The target is a DUF4258 domain-containing protein from Candidatus Daviesbacteria.

Target sequence: MKIVFTDHLLTRLKQRKISRNIVKEIFNQSLENYWDNLRNRHIVIGEVLYQGKYRKVMVAYDIIEKRIEAVTIHPITETEIKHRLQSGRWNYEKSKRKES

Starting antibody Fv, with heavy (H:) and light (L:) chains each numbered sequentially: VH: EVQLVESGPALVKPTQTLTLTCSFSGFSVSTSPVVLSWIRQPPGKALEWLALIRFNEYTEYITYSSSLKTRLTISKDTSKSQVVLTMTNMDPVDTATYYCARREESDTETNPALDLWGRGTLVTVSS VL: QPVLTQPPSASGTPGQRVTISCSGSSSNIGNVLISWYQQVPGTAPKLLIYGNDERPSGVPDRFSGSKSATSASLAISGLQSEDEADYYCAALARGNAPTWVFGGGTKLTVL

Structure prediction before any mutation:
């Protein structure tokens, strides 16, 4: 499935000095997947090198006409993920990646 | 306390399938992932990574050594607090001590390191 | 996937400083984090250094790690007889399917 970057995502990548390849790496990993009930978007999480350390980094995206539109990207902590699950904002979702 | 214990047969014949179990205790499976690897070490030789499973209550992610991928299967049984490795078509060169090891976890960052190891279990493959 | 190369052996006398190298083959290791493991003969490996240069609780500060774009080093200062062991570097290689890679190990002898 083709991945398209929104203008908002491109701005975030520049602000946070994240390469476009990191977005691709996160989608390839697809380690954790959630549905955001507040924003009505898919969330994918990968573990990637960010500012010299491996961090969980999330990408929020939409699926439109068999393509992925990546909307925003930022690091996220375990505490933040737990809070979103406990509040009901996020629900678990199956990975779209086949296991290797 | 937090522990990993490997179990399985001490002796396997060539061509047989090896099944190893890593029993874990002292930590719970929640939204924070559990990341466990199998590593082996032939007598007097170096450590060789075999497989990794990353899982929580609802998700899992699995990777295998590329050279052994066709012979390996890793799975979890969270109800028994176990991870299972199956290795097909065993050969005398597969004689090794087999270890289960866990990745260190942090709230803010993931430093890929194996902070907790089981004691290992020796598997001998002989004709 | 990178191959991690270590010298097969190293030696020193008590009180000396010893370094053990870990170099990538032809590939750049600047984008991975290196960890080091100590293995006393007959026992399981123990984490000694993670994140290139960080020590877990309980590891003496005479053990230190460093890394450049092409190599990593473990340094042991004030060498003691109990430091006689095998030492392994490792990395989680990046790519489509992240995999662990171990160095070949270095046998440290304390003379």
């Amino acid at each position: 499935m083709k991945i398209v970057f929104t203008d908002h995502l491109l701005t975030r990548l520049k602000q946070r000095k994240i390469s476009r390849n990191i977005v691709k790496e996160i989608f390839n990993q697809s380690l954790e997947n959630y549905w955001d009930n507040l924003r009505n978007r898919h969330i994918v999480i990968g573990e990637v090198l960010y500012q010299g350390k491996y961090r969980k980094v999330m990408v929020a995206y939409d699926i439109i006409e068999k393509r992925i539109e990546a909307v925003t990207i930022h690091p996220i902590t375990e505490t933040e993920i737990k809070h979103r699950l406990q509040s009901g904002r996020w629900n678990y979702e199956k990975s779209k990646r086949k296991e290797s | 306390e937090v522990q990993l214990v490997e179990s399985g047969p001490a002796l396997v014949k060539p061509t047989q399938t090896l099944t190893l179990t890593c029993s874990f205790s002292g930590f719970s499976v929640s939204t924070s992932p559990v990341v466990l690897s199998w590593i082996r070490q032939p007598p007097g030789k170096a450590l060789e990574w075999l497989a990794l499973i990353r899982f929580n209550e609802y998700t899992e992610y699995i990777t295998y050594s590329s050279s052994l991928k066709t012979r390996l299967t890793i799975s979890k049984d969270t109800s028994k607090s176990q991870v299972v490795l199956t290795m097909t078509n065993m050969d005398p060169v597969d004689t090794a001590t087999y270890y289960c090891a866990r990745r260190e976890e942090s709230d803010t960052e993931t430093n890929p390191a194996l902070d907790l190891w089981g004691r290992g279990t020796l598997v001998t493959v002989s004709s | 996937q990178p191959v991690l190369t270590q010298p097969p052996s190293a030696s020193g006398t008590p009180g000396q400083r010893v370094t053990i190298s870990c170099s990538g083959s032809s590939s750049n290791i600047g984008n991975v984090l290196i960890s080091w493991y100590q293995q006393v003969p007959g026992t399981a490996p123990k984490l000694l250094i993670y994140g290139n240069d960080e020590r877990p609780s309980g590891v003496p500060d005479r053990f230190s790690g460093s890394k450049s774009a092409t190599s990593a080093s473990l340094a042991i200062s004030g060498l003691q007889s109990e430091d006689e062991a095998d030492y392994y570097c490792a990395a989680l290689a990046r790519g489509n399917a992240p995999t662990w890679v171990f160095g070949g190990g270095t046998k440290l002898t304390v003379l």

All structures and outcomes here are computed, not measured, and come from assessing the interface of predicted complexes.

Trial 1. Would changing H:asparagine 56 to glutamine and H:serine 106 to asparagine improve the starting design?

Prediction: No, a large setback. H:Asn56 originally grazes target Tyr92, and H:Ser106 grazes target Glu78. Both substitutions stay polar while adding bulk, yet the variant cannot be placed reliably on the target. Such light contacts do not explain the loss. The starting design remains the current lead.

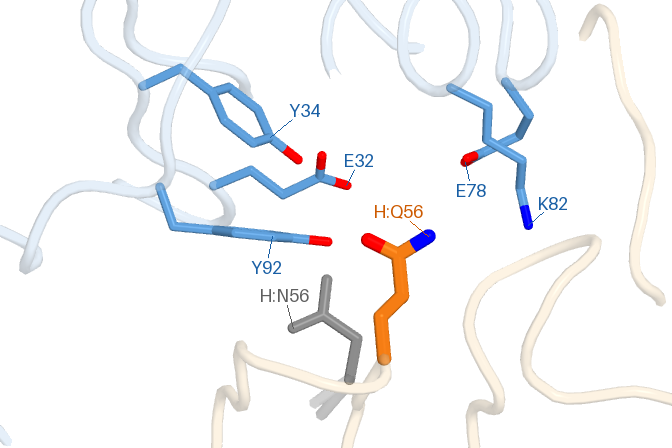
H:asparagine 56 to glutamine near target Glu32, Tyr34 and Tyr92, with the old side chain gray, the new one orange and target residues blue. Each close-up shows one of several predicted models, with close polar atoms joined by dashes; the text goes by what most predictions agree on, which may be fewer bonds.

Trial 2. How should a variant with H:glutamate 60 to glycine, H:tyrosine 61 to leucine and H:proline 112 to glycine rank against the current lead?

Prediction: Far below it, with no dependable binding arrangement. In the lead, H:Glu60 sits near the like-charged target Glu99, H:Tyr61 rests against target Leu31 and Arg97, and H:Pro112 meets target Tyr54. Lost packing and floppier loops may outweigh any relief of charge repulsion.

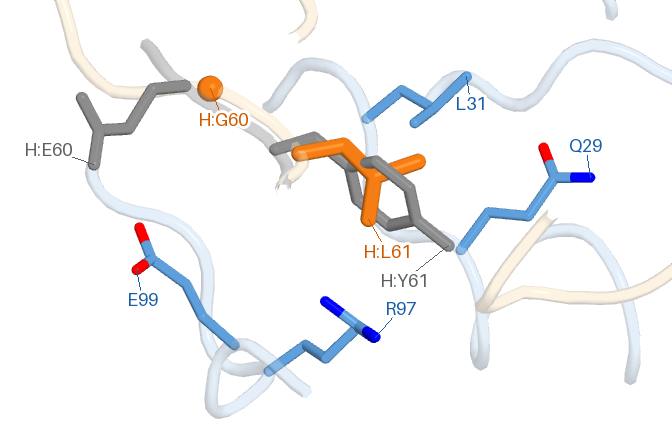
H:tyrosine 61 to leucine and H:glutamate 60 to glycine, overlaid on the earlier pose, with target Leu31, Arg97 and Glu99.

Trial 3. True or false: changing H:threonine 59 to serine, H:threonine 108 to tyrosine and H:threonine 110 to valine affects the current lead's binding very little?

Prediction: False; binding improves. H:Val110 keeps the backbone hydrogen bond to target Tyr54 and extends its packing from target Glu47 to Tyr54 and Arg55. H:Tyr108 keeps its backbone bond to target Arg55 and lies against that residue instead of Thr77. H:Ser59 gives up target Tyr92 and only brushes Leu31 and Glu32. Better nonpolar packing around an intact backbone pairing plausibly explains the gain. All three substitutions enter the current lead.

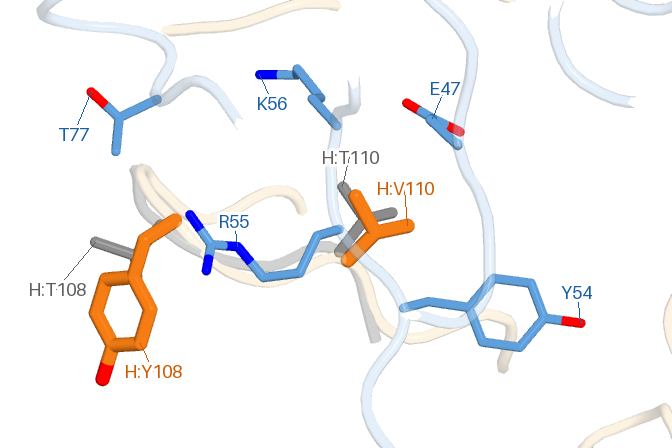
H:threonine 110 to valine and H:threonine 108 to tyrosine, with target Glu47, Tyr54, Arg55 and Thr77.

Trial 4. What is the binding consequence of H:serine 30 to asparagine, H:tyrosine 58 to arginine and L:asparagine 96 to aspartate?

Prediction: Greatly reduced binding, and the modelled complex becomes uncertain. H:Tyr58 had leaned on target Tyr92, whereas H:Ser30 only skimmed target Lys82, and L:Asn96 target Asn28 and Arg97. Trading an aromatic contact for a flexible, charged side chain is one possible cause.

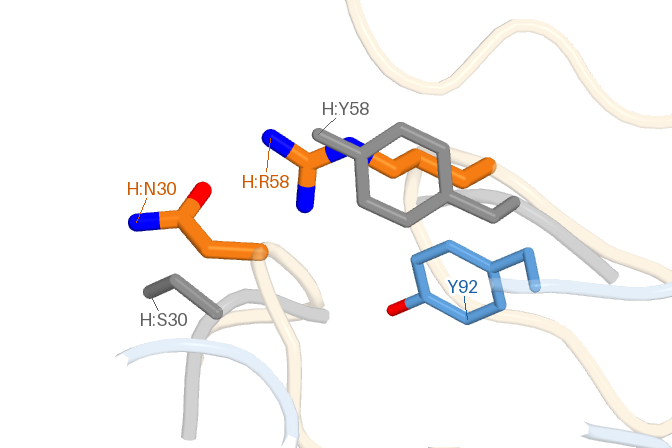
H:tyrosine 58 to arginine and H:serine 30 to asparagine, overlaid on the earlier pose, with target Tyr92.

Trial 5. Would H:serine 32 to asparagine, H:tyrosine 61 to phenylalanine and L:proline 98 to glutamate improve on the current lead?

Prediction: No, a severe setback, without a trustworthy placement. H:Tyr61 had covered target Gln29, Leu31 and Arg97. H:Ser32 lightly met target Glu78 and Lys82, and L:Pro98 target Gln29. The missing hydroxyl or the new negative charge could matter, but these contacts do not single out a cause.

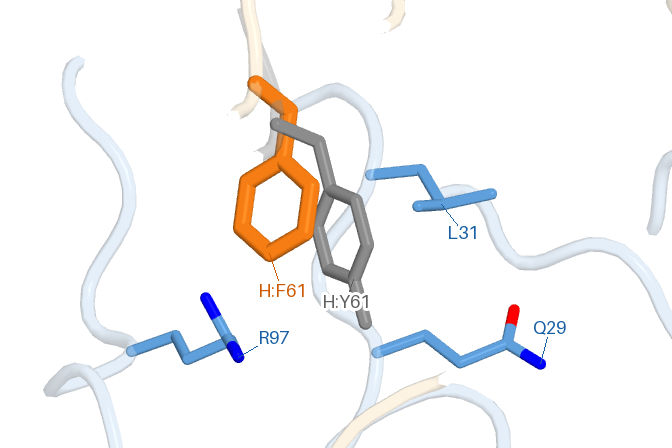
H:tyrosine 61 to phenylalanine, overlaid on the earlier pose, with target Gln29, Leu31 and Arg97.

Trial 6. Where does a variant with H:proline 33 to methionine, H:arginine 54 to isoleucine and H:glutamate 105 to glutamine rank against the current lead?

Prediction: About level. H:Ile54 still touches target Leu31, but loses arginine's salt bridges to target Glu32 and Glu47, along with its unfavorable proximity to Lys56. H:Gln105 likewise sheds both a salt bridge to target Lys56 and a repulsion from Glu47. H:Met33 settles against target Glu32, which proline only grazed. Elsewhere, H:Asn56 gains a hydrogen bond to target Tyr92, while H:Thr31 and H:Tyr61 lose contacts. Gains and losses seem to cancel on this patch of mixed charge, and the lead is unchanged.

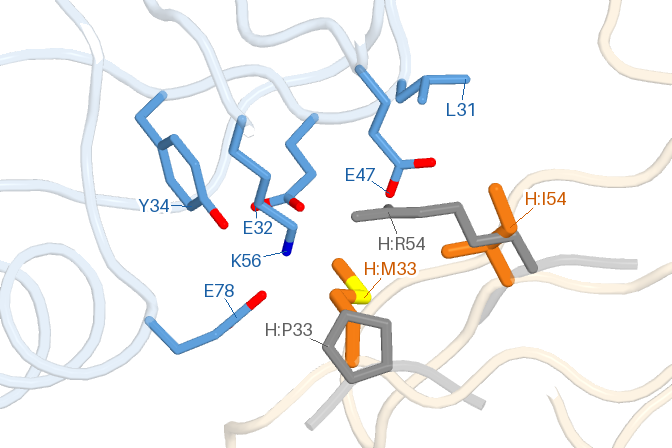
H:arginine 54 to isoleucine and H:proline 33 to methionine, with target Leu31, Glu32, Glu47 and Lys56.

Trial 7. True or false: H:arginine 54 to leucine, H:glutamate 105 to arginine and H:tyrosine 108 to threonine together leave binding close to the current lead's?

Prediction: False; binding deteriorates sharply, and no convincing complex emerges. H:Arg54's salt bridges are removed, though trial 6 tolerated that, and H:Tyr108, which lay against target Arg55, merely reverts. Suspicion therefore falls partly on H:Arg105, which puts a positive charge where glutamate paired with target Lys56.

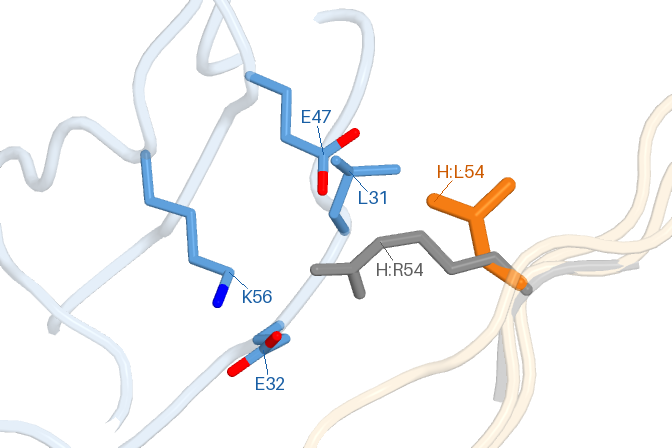
H:arginine 54 to leucine, overlaid on the earlier pose, with target Leu31, Glu32, Glu47 and Lys56.

Trial 8. What happens to binding with H:aspartate 107 to leucine and L:proline 98 to aspartate?

Prediction: It is much reduced, leaving the antibody's position unresolved. In the lead, H:Asp107 hydrogen bonds to the backbone of target Glu78 and Thr79 and to the Thr79 side chain. Aspartate suits such a site at the start of a helix, whereas leucine's side chain cannot hydrogen bond. The acid replacing L:Pro98, beside target Gln29, may also contribute.

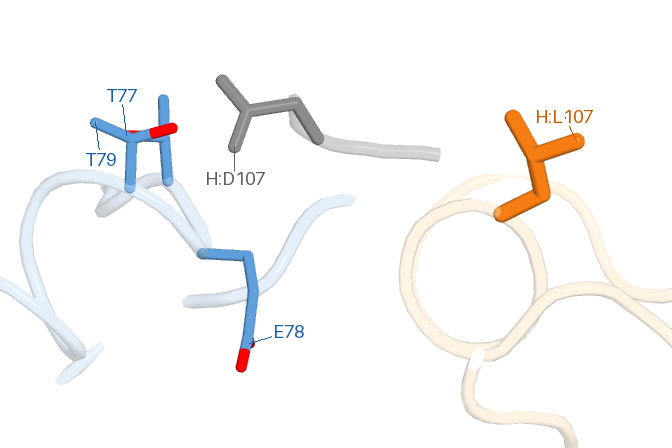
H:aspartate 107 to leucine, overlaid on the earlier pose, with target Thr77, Glu78 and Thr79.

Trial 9. Would the current lead benefit from H:tyrosine 61 to phenylalanine, H:aspartate 107 to tyrosine and H:tyrosine 108 to arginine?

Prediction: No, a major setback, with no reliable docking. A bulky ring probably cannot reproduce H:Asp107's bonds to target Glu78 and Thr79, and H:Arg108 brings like charge to where tyrosine lay along target Arg55. H:Tyr61, against target Gln29, Leu31 and Arg97, also loses its hydroxyl again.

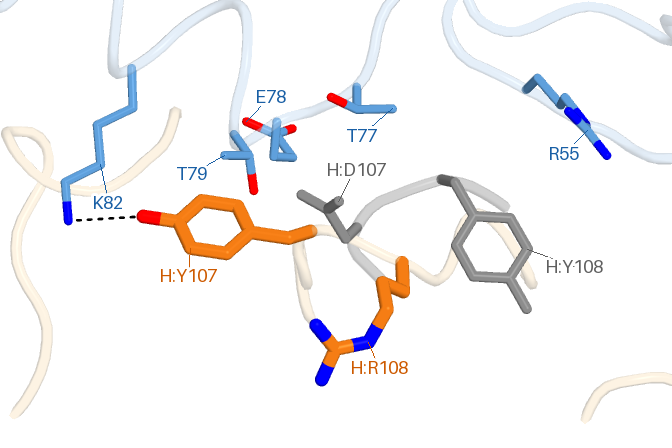
H:aspartate 107 to tyrosine and H:tyrosine 108 to arginine, with target Arg55, Glu78 and Thr79.

Trial 10. How should H:tyrosine 58 to lysine, L:alanine 97 to histidine and L:proline 98 to arginine, taken together, rank against the current lead?

Prediction: Well below it, and the binding geometry is uncertain. L:Ala97 had only glancing contact with target Arg97 and Ser100, as L:Pro98 had with Gln29. The firmer contact was H:Tyr58 against target Tyr92, so, as in trial 4, losing that ring is a reasonable suspect.

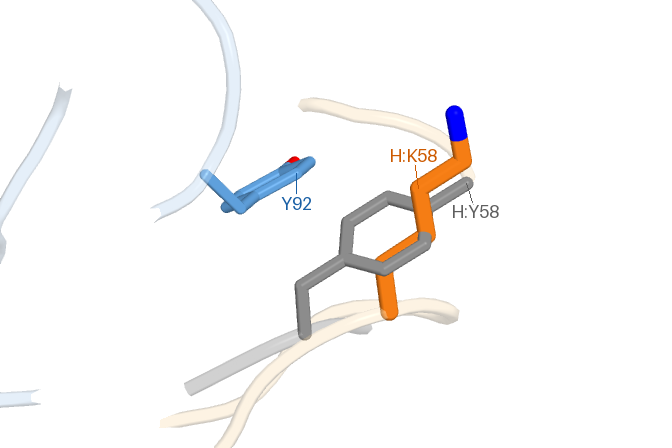
H:tyrosine 58 to lysine, with target Tyr92.

Trial 11. True or false: H:serine 30 to proline, L:leucine 33 to histidine and L:proline 98 to arginine make little difference to the current lead's binding?

Prediction: False; binding improves. L:His33 retains leucine's contact with target Tyr54, reaches Leu49 and hydrogen bonds to the Gly52 backbone, so a ring with polar atoms appears to suit this spot. L:Arg98 presses against target Gln29, which proline scarcely reached. H:Pro30 has no persistent contact, and hydrogen bonding to target Lys82 passes from H:Thr31 to H:Ser32. No substitution can be credited alone, but L:Arg98 now looks unlikely to explain trial 10 by itself. This variant becomes the current lead.

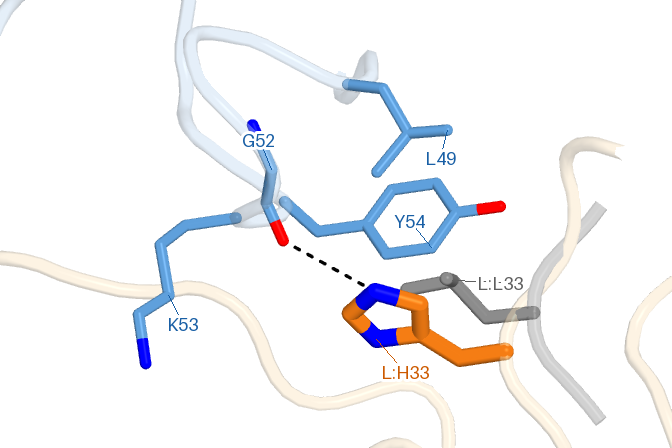
L:leucine 33 to histidine, with target Leu49, Gly52 and Tyr54.

Trial 12. What is the binding consequence of H:threonine 31 to lysine and H:arginine 54 to proline?

Prediction: Greatly reduced binding, with no settled arrangement. H:Thr31 had rested on target Lys82, which could repel a lysine. Proline removes H:Arg54's salt bridges to target Glu32 and Glu47 and, unlike the isoleucine of trial 6, may also distort the antibody's backbone.

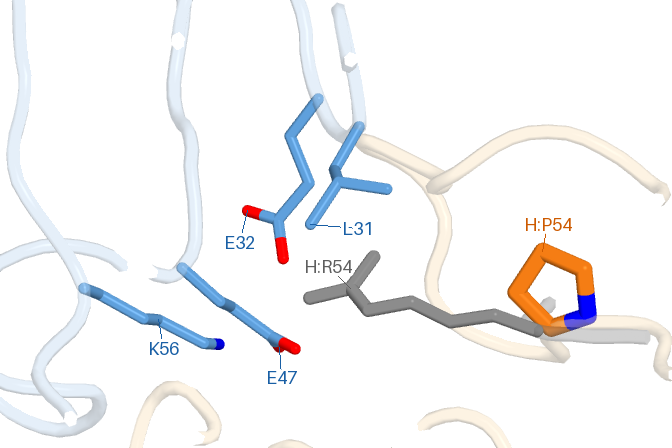
H:arginine 54 to proline, overlaid on the earlier pose, with target Leu31, Glu32 and Glu47.

Trial 13. Would H:glutamate 109 to serine and H:valine 110 to threonine improve on the current lead?

Prediction: No, a large setback, and the complex cannot be modelled with confidence. H:Glu109 had lain against target Lys53, which serine may be too short to reach. Threonine puts a hydroxyl where H:Val110 nestled among target Glu47, Tyr54 and Arg55. The starting design accommodated that threonine, so these contacts only partly explain the drop.

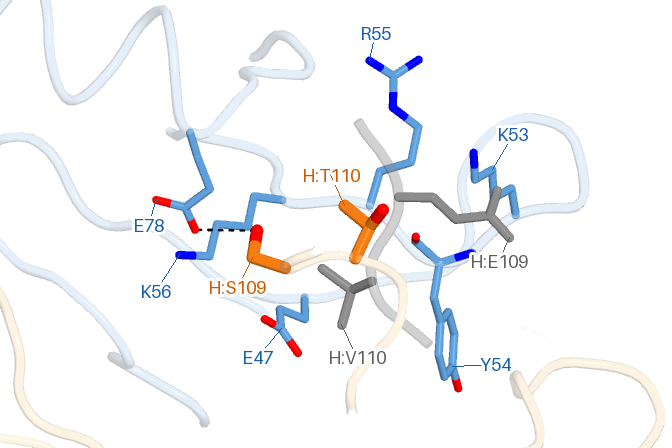
H:valine 110 to threonine and H:glutamate 109 to serine, with target Glu47, Lys53, Tyr54 and Arg55.

Trial 14. Where does a variant with H:arginine 54 to serine, L:asparagine 31 to glycine and L:histidine 33 to leucine rank against the current lead?

Prediction: Far below it, lacking a credible placement. Serine forfeits H:Arg54's salt bridges and offers little bulk for target Leu31. Leucine cannot supply L:His33's hydrogen bond to target Gly52, and glycine removes a side chain that skimmed target Leu49 and Tyr54. Weakening separate patches at once may be too much.

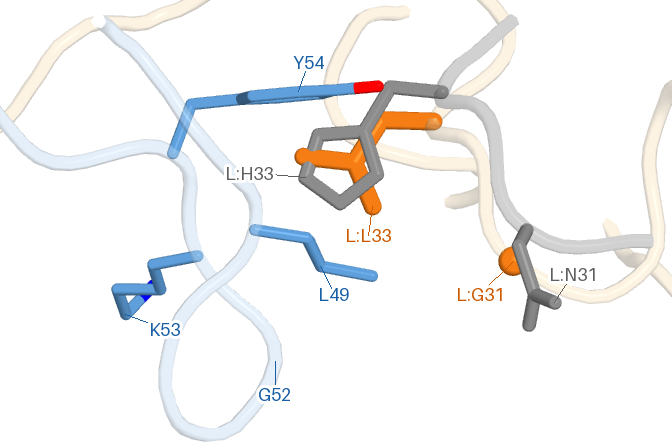
L:histidine 33 to leucine and L:asparagine 31 to glycine, with target Leu49, Gly52 and Tyr54.

Trial 15. True or false: H:tyrosine 58 to phenylalanine and H:tyrosine 61 to isoleucine change the current lead's binding very little?

Prediction: False; binding deteriorates greatly. H:Phe58 still meets target Tyr92, but H:Ile61 holds only target Leu31, losing Gln29 and Arg97. The antibody shifts, and packing is lost between H:Arg54 and target Glu32 and between H:Glu109 and target Lys53. This suggests that H:Tyr61's broad ring matters, although its substitution is not tested alone.

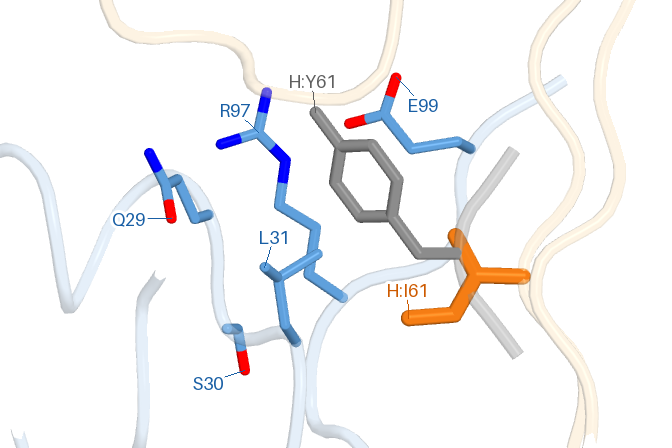
H:tyrosine 61 to isoleucine, with target Gln29, Leu31 and Arg97.

Trial 16. What happens to binding with H:valine 110 to threonine and L:arginine 94 to serine?

Prediction: It falls steeply, and no well-defined complex results. Serine cannot replace L:Arg94's salt bridge to target Glu25, while threonine again adds polarity where valine fitted against target Glu47, Tyr54 and Arg55. Either change, or both, could be responsible.

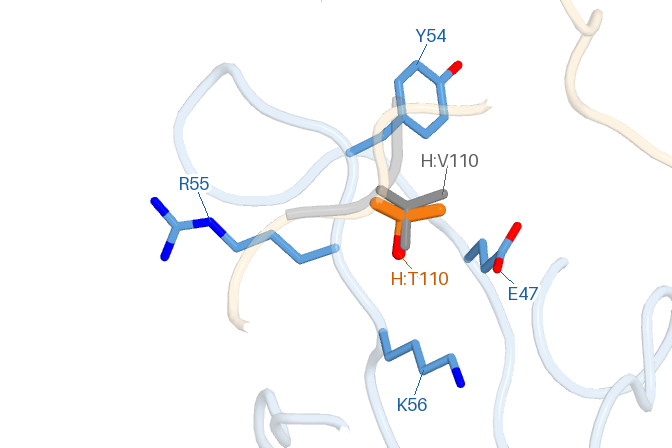
H:valine 110 to threonine, with target Glu47, Tyr54 and Arg55.

Trial 17. Would the current lead benefit from H:aspartate 115 to alanine and L:arginine 98 to leucine?

Prediction: Yes, an improvement. L:Leu98 keeps the contact with target Gln29, which apparently needs no charge. Neither H:Asp115 nor H:Ala115 touches the target consistently. Elsewhere, L:Arg94 gains packing against target Glu25, Leu49 and Tyr54, and H:Glu105 no longer sits close to the like-charged target Glu47, though H:Ser32 loses its hydrogen bond to target Lys82. The benefit may therefore be indirect. Both substitutions join the current lead.

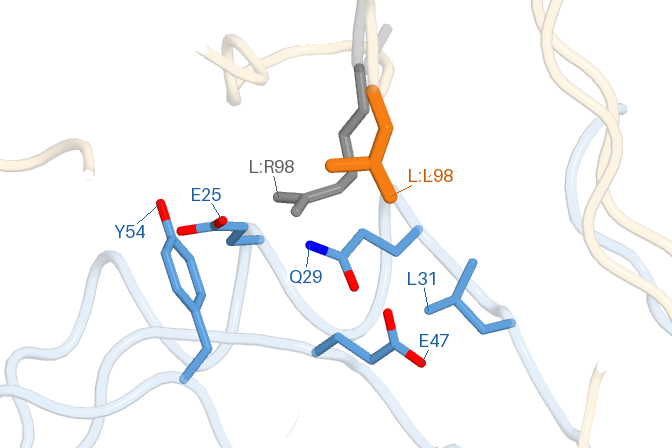
L:arginine 98 to leucine, with target Glu25, Gln29, Leu31 and Tyr54.

Trial 18. How should a variant with H:aspartate 107 to alanine, H:tyrosine 108 to phenylalanine and L:valine 32 to phenylalanine rank against the current lead?

Prediction: Far below it. H:Ala107 loses the hydrogen bonds to target Glu78 and Thr79 and only grazes that region. H:Phe108 keeps the backbone bond to target Arg55 but loses tyrosine's side-chain bond and packing there. L:Phe32 does not maintain valine's faint contact with target Tyr54. The lost hydrogen bonds are the likeliest cause.

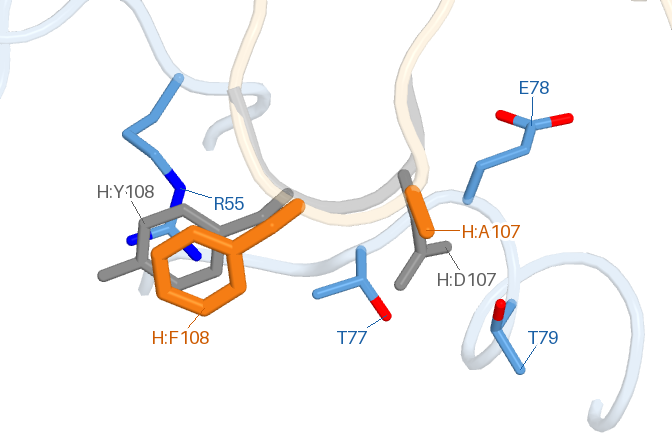
H:aspartate 107 to alanine and H:tyrosine 108 to phenylalanine, with target Arg55, Glu78 and Thr79.

The best design is the lead from trial 17, which has a confidently modelled interface and is predicted to bind far better than the start. It carries H:Pro30, H:Ser59, H:Tyr108, H:Val110, H:Ala115, L:His33 and L:Leu98.

Final sequence: VH: EVQLVESGPALVKPTQTLTLTCSFSGFSVPTSPVVLSWIRQPPGKALEWLALIRFNEYSEYITYSSSLKTRLTISKDTSKSQVVLTMTNMDPVDTATYYCARREESDYEVNPALALWGRGTLVTVSS VL: QPVLTQPPSASGTPGQRVTISCSGSSSNIGNVHISWYQQVPGTAPKLLIYGNDERPSGVPDRFSGSKSATSASLAISGLQSEDEADYYCAALARGNALTWVFGGGTKLTVL

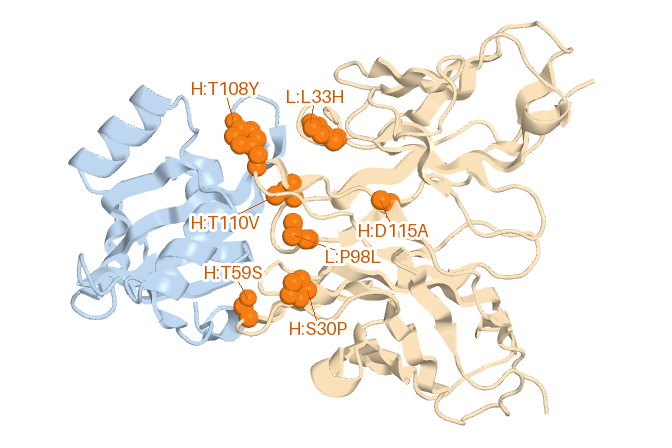
The whole final complex, with the target pale blue, the antibody pale orange and side chains that differ from the start as orange spheres.

The predictions favor a third heavy-chain loop that pairs its backbone with the target strand at Tyr54 and packs closely around it. That means nonpolar H:Val110 among target Glu47, Tyr54 and Arg55, H:Pro112 against Tyr54, and H:Tyr108 offering both a ring and a hydroxyl to Arg55. Beside them, H:Asp107 supplies a short hydrogen-bond acceptor for target Glu78 and Thr79.

Around this core, they favor aromatic H:Tyr58 on target Tyr92, H:Tyr61 across target Gln29, Leu31 and Arg97, the polar ring of L:His33 by target Gly52, and a packing side chain such as L:Leu98 at target Gln29. Positive charges meet the target's acids: L:Arg94 at Glu25, H:Arg103 at Glu47, and H:Arg54 at Glu32 and Glu47, although H:Ile54 is tolerated in one combination.

They disfavor variants that replace H:Asp107, H:Tyr58 or H:Tyr61, return H:Val110 to threonine, put an acid at L:98, or add positive charge near target Arg55, Lys56 or Lys82. Because every trial combines substitutions, these preferences are inferences from groups of changes.